Student: The target is a bacterial DUF1579 domain-containing protein.

Target sequence: MKTTAALVALLLVSLLSAQTPPAPPPEARQFDFWVGDWEVFSPDGKKQGENRIERMADGWGLLENWTAANGTTGKSLNTWTPRTKRWQQFWVSAGGALELTGGLNDMGEMVLEGRFIRRDGQEQVNRITWIPNSDGTVRQLWQSSTDGGATWATAFDGLYRKKG

Starting minibinder: MEEEIKELFQFLMESYDVLKKAVIILKFSENIPKELIEEKLKELAELRKKIEEYMKKYPDSASAKYYKIRSENAEKRFKKLLEEKEQ

This is the structural model for those sequences.
């Protein structure tokens, strides 16, 4: 009795554990143009750092590994969530953390936004746009607003080129 | 290398700005005023010259080919709208 029931339970667990997890949906690949080993340059052509973006979690996410030219680092986790149908990024560095959400726009750009409260109490909205170019480069344009999105200032503008 | 990257980045920034503004107007505006159509056609013609200059120096640039095609398509759409205004 107990031996027979244990055998059936073990068989059921084995069958369940042998199941292949479902493949990520096509939307999980929307940010794949950012995958790679990159050198990142400012508009004046000077190198600002290196960024390695890797697929993670069986294709459900991207891991960013940033190293600035001055040696400081940051990381982000990026995923598309089926429940919300939105992309999310959580960025961490010595300068703090950012939580961003968004998705592809109609022009094929990834647009993520988030807000935080500055030390002076003023709300700042961050918008980061990844623009894939036909030559395989990616532009990352980081803008911020302290007037609720009425005007935007450029905080960072970088061109990603694959390492040679 | 640094100068080539600078020229590429500046080309991409200028082309992106002109094209995106033109496409937004075409996609999201109704009853576009004639003066705005003429303004965008002038900006696209100036962009076409910049693309041609960039392609002389970098003839294999995939990004320049992309912006050439996209800006020409935008010009066609604005020219059609201008003709409709003048009939």

Tutor: All structures and outcomes here are computed, so every statement about binding is a prediction rather than a measurement.

Student: What do Phe9Tyr and Tyr16His do to the binder?

Tutor: The variant scores far below the starting design, our reference. On the binder's first helix, Tyr9 adds hydrogen bonds to the target's Asp157 and Gly158. His16 keeps a hydrogen bond to target Glu109 but no longer rests against it. The smaller ring may be costly, though the mutations aren't separated.

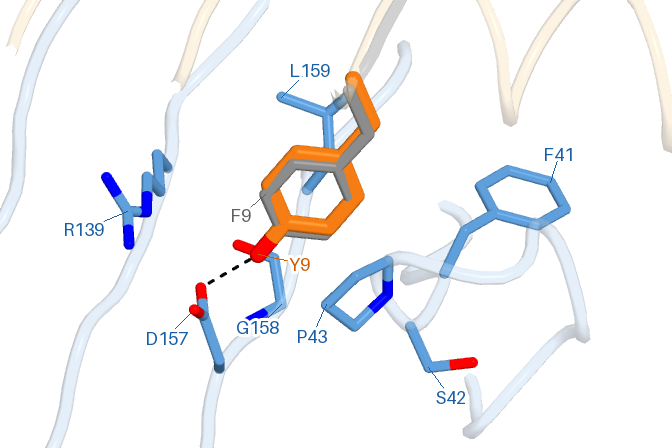
Phe9Tyr near target Asp157 and Gly158, with the old side chain gray, the new one orange and target residues blue. Dashes in these pictures mark polar contacts in a single prediction; only those that persist from model to model count as bonds in the text.

Student: What about Phe9His with Tyr16Phe?

Tutor: Predicted affinity decreases sharply, and the binder cannot be placed reliably. His9 offers less hydrophobic surface to the target's Pro43 and Leu159, while Phe16 lacks the hydroxyl that bonds to target Glu109. Either could matter.

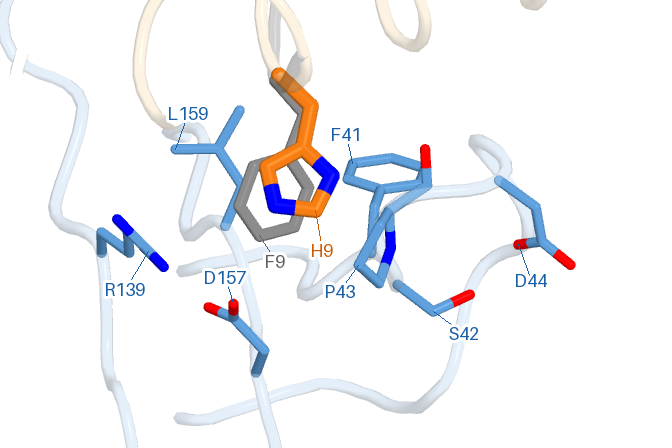
Phe9His overlaid on the earlier pose, near target Pro43 and Leu159.

Student: And Phe9Met with Leu12Ile?

Tutor: This ranks far lower, again without a trustworthy placement. Methionine gives up the flat ring, and isoleucine's branching may fit poorly where Leu12 meets the target's Asn133 and Leu159.

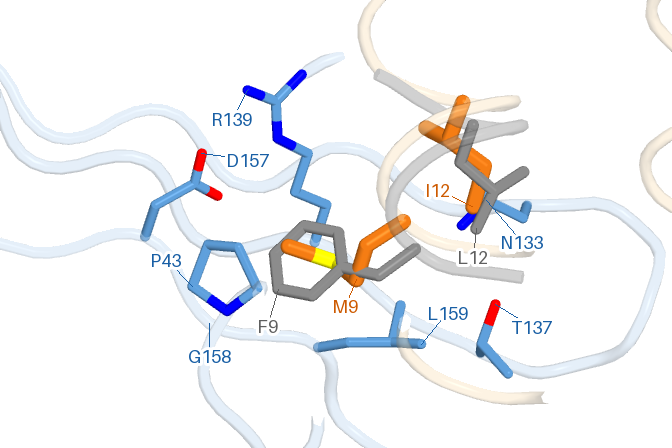
Phe9Met and Leu12Ile near target Pro43, Asn133 and Leu159.

Student: How do Ile5Phe and Ala62Lys fare?

Tutor: Computed binding goes up, making this the new reference. Phe5 keeps isoleucine's contacts with the target's Phe41 and Arg161 and also reaches Leu159, plausibly covering more hydrophobic surface. On the third helix, Lys62 retains target Ser134 but loses Asp135. Binder Glu2 also gains a salt bridge to Arg161. Neither mutation can take sole credit.

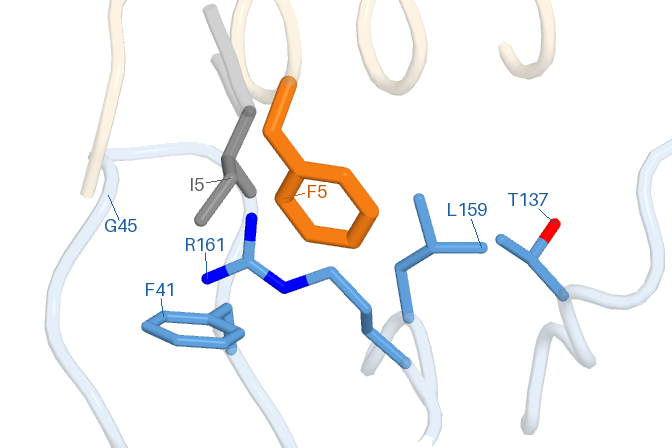
Ile5Phe beside target Phe41, Leu159 and Arg161.

Student: What happens with Met13Gln and Tyr66Phe?

Tutor: The variant ranks about level, so the reference stays. Gln13 preserves methionine's contacts with the target's Pro43 and Arg139 and adds a hydrogen bond to Asp157, without evident benefit. Either ring at 66 only grazes target Ser134.

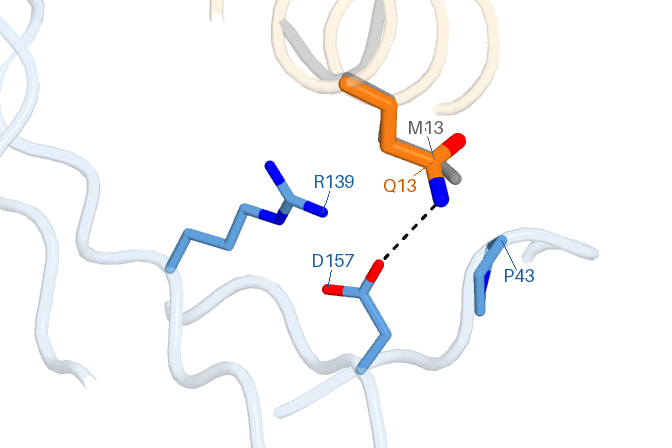
Met13Gln beside target Pro43, Arg139 and Asp157.

Student: And Leu8His with Lys27Asn?

Tutor: The pair is expected to hurt badly. Leu8 lightly brushes the target, whereas His8 hydrogen-bonds to its Asp135, and binder Ser63 loses its own bond there. Asn27 forfeits the salt bridge to target Asp106, and the Glu2 bridge disappears too. The new bond apparently cannot offset those losses.

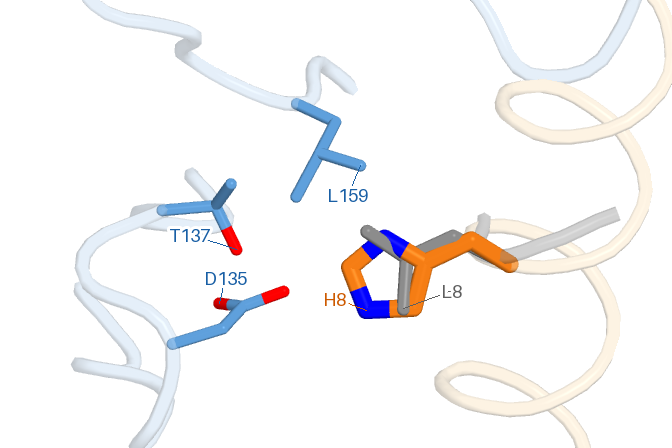
Leu8His near target Asp135, Thr137 and Leu159.

Student: What of Tyr16His with Ser63Val?

Tutor: It scores far below the reference, with no dependable bound structure. Valine cannot reproduce serine's hydrogen bond to target Asp135. Both variants containing His16 fare badly, suggesting that the target's Glu109 and Ile131 prefer tyrosine.

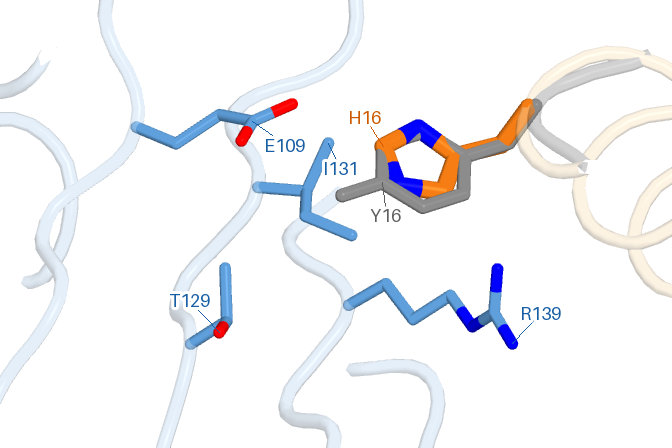
Tyr16His overlaid on the earlier pose, near target Glu109 and Ile131.

Student: How about Leu8Gln and Lys20Leu?

Tutor: Computed binding goes down steeply, and the placement is uncertain. Leu20 cannot make lysine's salt bridge to target Glu109, while Gln8 puts a polar group near target Leu159. Either might contribute.

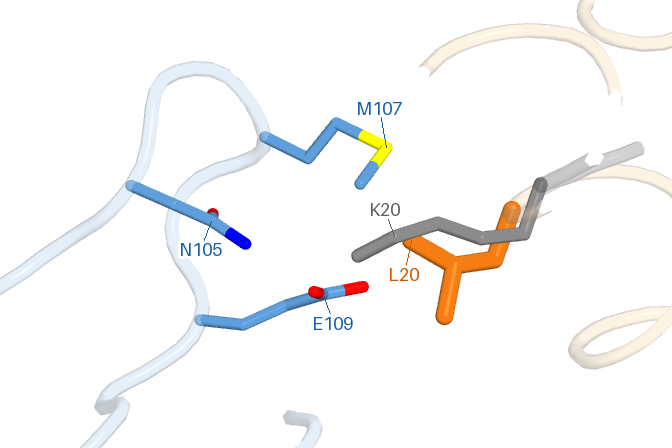
Lys20Leu near target Met107 and Glu109.

Student: And Leu12Met with Tyr66Phe?

Tutor: That ranks lower. Met12 still touches the target's Asn133 and Leu159, and Phe66 settles against Ser134, but binder Ser63 loses its hydrogen bond. Since Phe66 appeared in a neutral variant, I suspect flexible methionine fits less well than leucine.

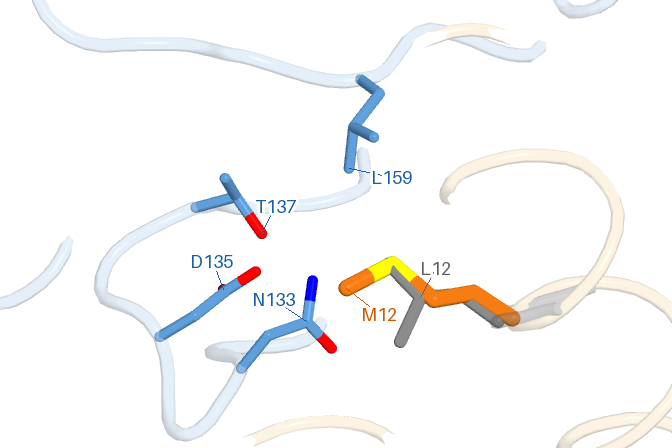
Leu12Met beside target Asn133 and Leu159.

Student: What do Lys27Tyr and Lys62Trp give?

Tutor: A large decrease in predicted affinity, and no credible docking. Tyr27 removes the charge that pairs with target Asp106, and tryptophan may crowd the target loop around Ser134.

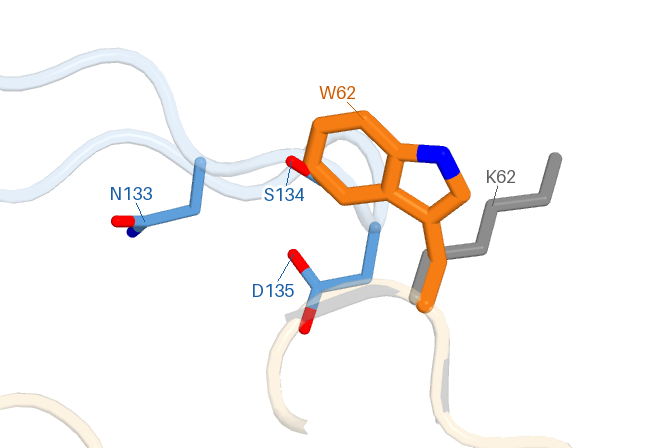
Lys62Trp overlaid on the earlier pose, near target Ser134 and Asp135.

Student: And Glu2Asn with Lys27Leu?

Tutor: These are expected to hurt. Both salt bridges go: Asn2, in the binder's opening loop, merely skims target Arg161, and Leu27 has no stable partner in place of target Asp106. Charge pairing probably matters here.

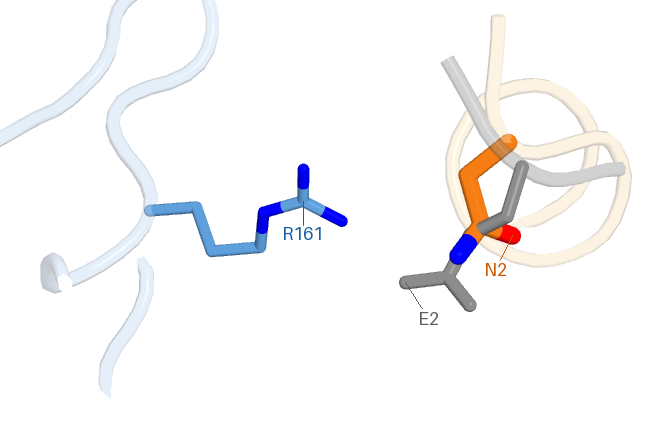
Glu2Asn near target Arg161.

Student: What about Phe9Tyr with Ile24Asp?

Tutor: Predicted affinity increases, and this becomes the reference. Tyr9 keeps most of phenylalanine's packing and hydrogen-bonds to the target's Asp157 side chain and the backbone of Asp157, Gly158 and Leu159. Neither residue at 24 makes lasting target contact. Binder Asp17 gains a salt bridge to target Arg139, while binder Lys20 loses its bridge to Glu109.

Student: But Tyr9 was in a poor variant earlier.

Tutor: There it came with His16, which now looks the likelier culprit. The hydroxyl plausibly helps by bonding to the target strand, though Asp24 could contribute indirectly.

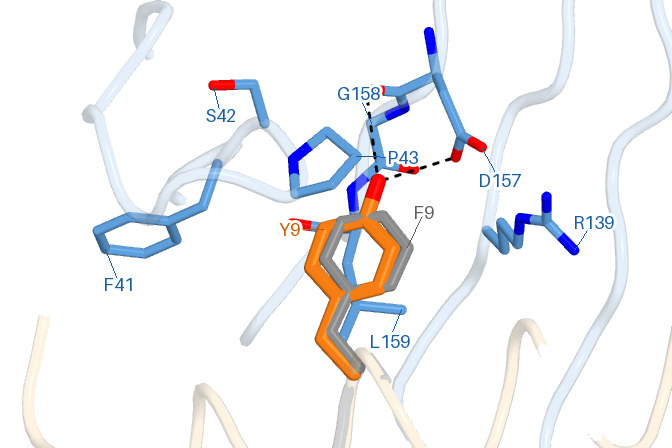
Phe9Tyr beside target Asp157, Gly158 and Leu159.

Student: How do Leu8Tyr and Met13Tyr compare?

Tutor: They score below the new reference. Tyr8 extends beyond the target's Asp135 to Thr137 and Leu159, hydrogen-bonding to Thr137. However, Tyr13 loses target Pro43, and binder Tyr9 loses its hold on Gly158. The added bulk may unseat Tyr9.

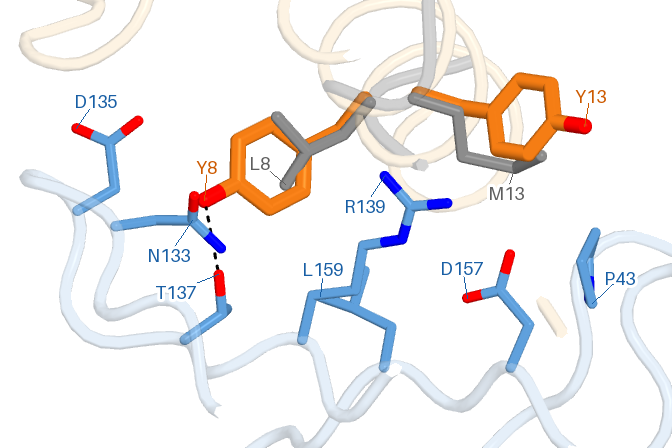
Leu8Tyr and Met13Tyr near target Pro43, Thr137 and Leu159.

Student: And Met13Val with Ser63Asn?

Tutor: Computed binding is essentially unchanged, and neither is kept. Val13 retains the target's Arg139 but not Pro43. Asn63 preserves the hydrogen bond to target Asp135 and adds one to the Ser134 backbone. Both may be tolerated, or their effects may cancel.

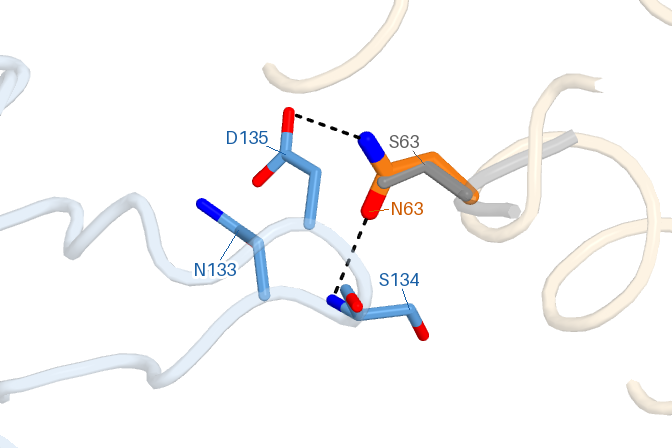
Ser63Asn beside target Ser134 and Asp135.

Student: What happens with Asp17Lys and Tyr67Asp?

Tutor: The variant ranks much lower, with no reliable complex. Lys17 turns a salt bridge with target Arg139 into likely repulsion. Tyr67 hardly reaches target Asn133, but replacing it could disturb the binder's own fold.

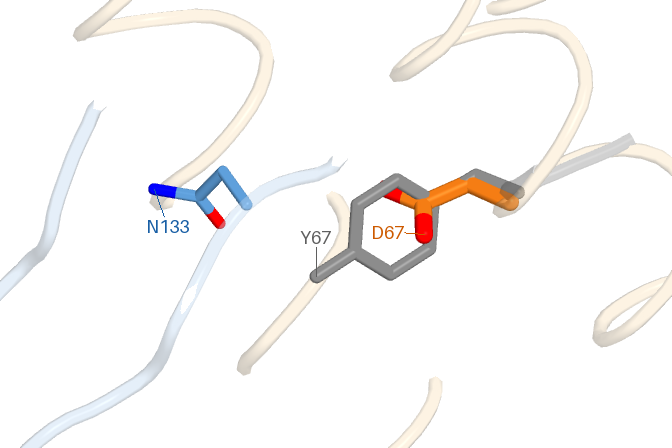
Tyr67Asp overlaid on the earlier pose, near target Asn133.

Student: And Phe5Val with Met13Gln?

Tutor: Predicted affinity decreases greatly. Val5 still meets the target's Phe41 and Arg161 but loses Leu159, and binder Tyr9 drops its bond to that residue's backbone. Gln13 bonds to target Asp157 but loses Pro43. Because Gln13 featured in a neutral variant, losing the ring at 5 is the likelier cause.

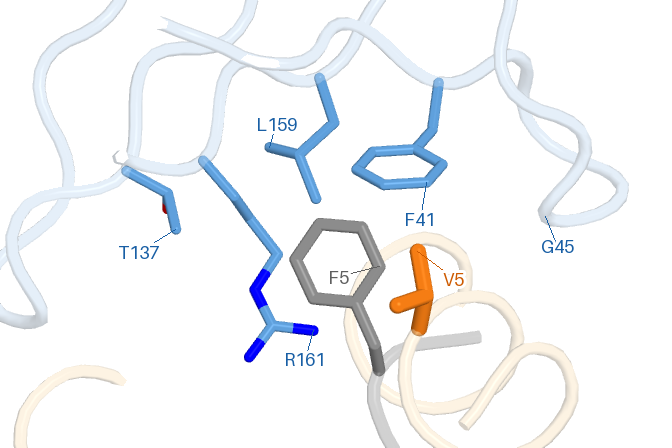
Phe5Val beside target Phe41, Leu159 and Arg161.

Student: Which design is best overall?

Tutor: The one carrying Ile5Phe, Phe9Tyr, Ile24Asp and Ala62Lys. It scores far above the start, with a confidently predicted interface.

Its sequence: MEEEFKELYQFLMESYDVLKKAVDILKFSENIPKELIEEKLKELAELRKKIEEYMKKYPDSKSAKYYKIRSENAEKRFKKLLEEKEQ

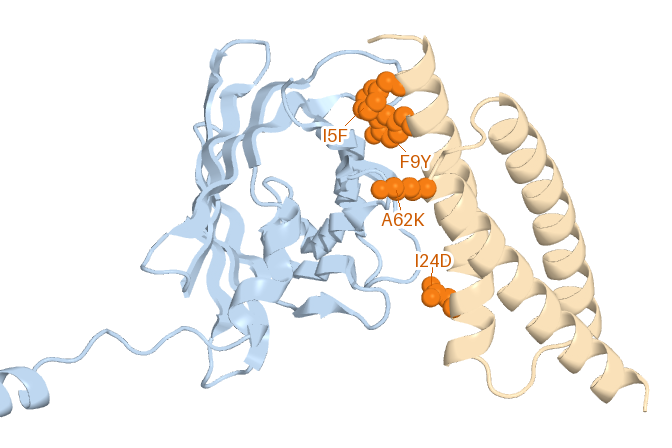
The final complex, with the target pale blue, the binder pale orange and side chains that differ from the start as orange spheres.

Student: So what does this target want from a binder?

Tutor: The predictions favor a first helix with Phe5 against the target's Phe41 and Leu159, Tyr9 bonding to its Asp157 to Leu159 strand, Leu12 beside Asn133 and Leu159, and Tyr16 at Glu109 and Ile131. Around those, they favor acidic residues at 2 and 17 facing the target's Arg161 and Arg139, lysine at 27 for Asp106, and a small hydrogen-bond donor at 63 for Asp135. Position 13 seems to accept several modest side chains.

Most of this is inferred from paired mutations, but the predictions argue against shrinking the rings at 5, 9 and 16, removing or reversing those charges, and adding bulk at 8 and 13 together. An extra hydrogen bond seems to be worth little if existing contacts are lost in making it.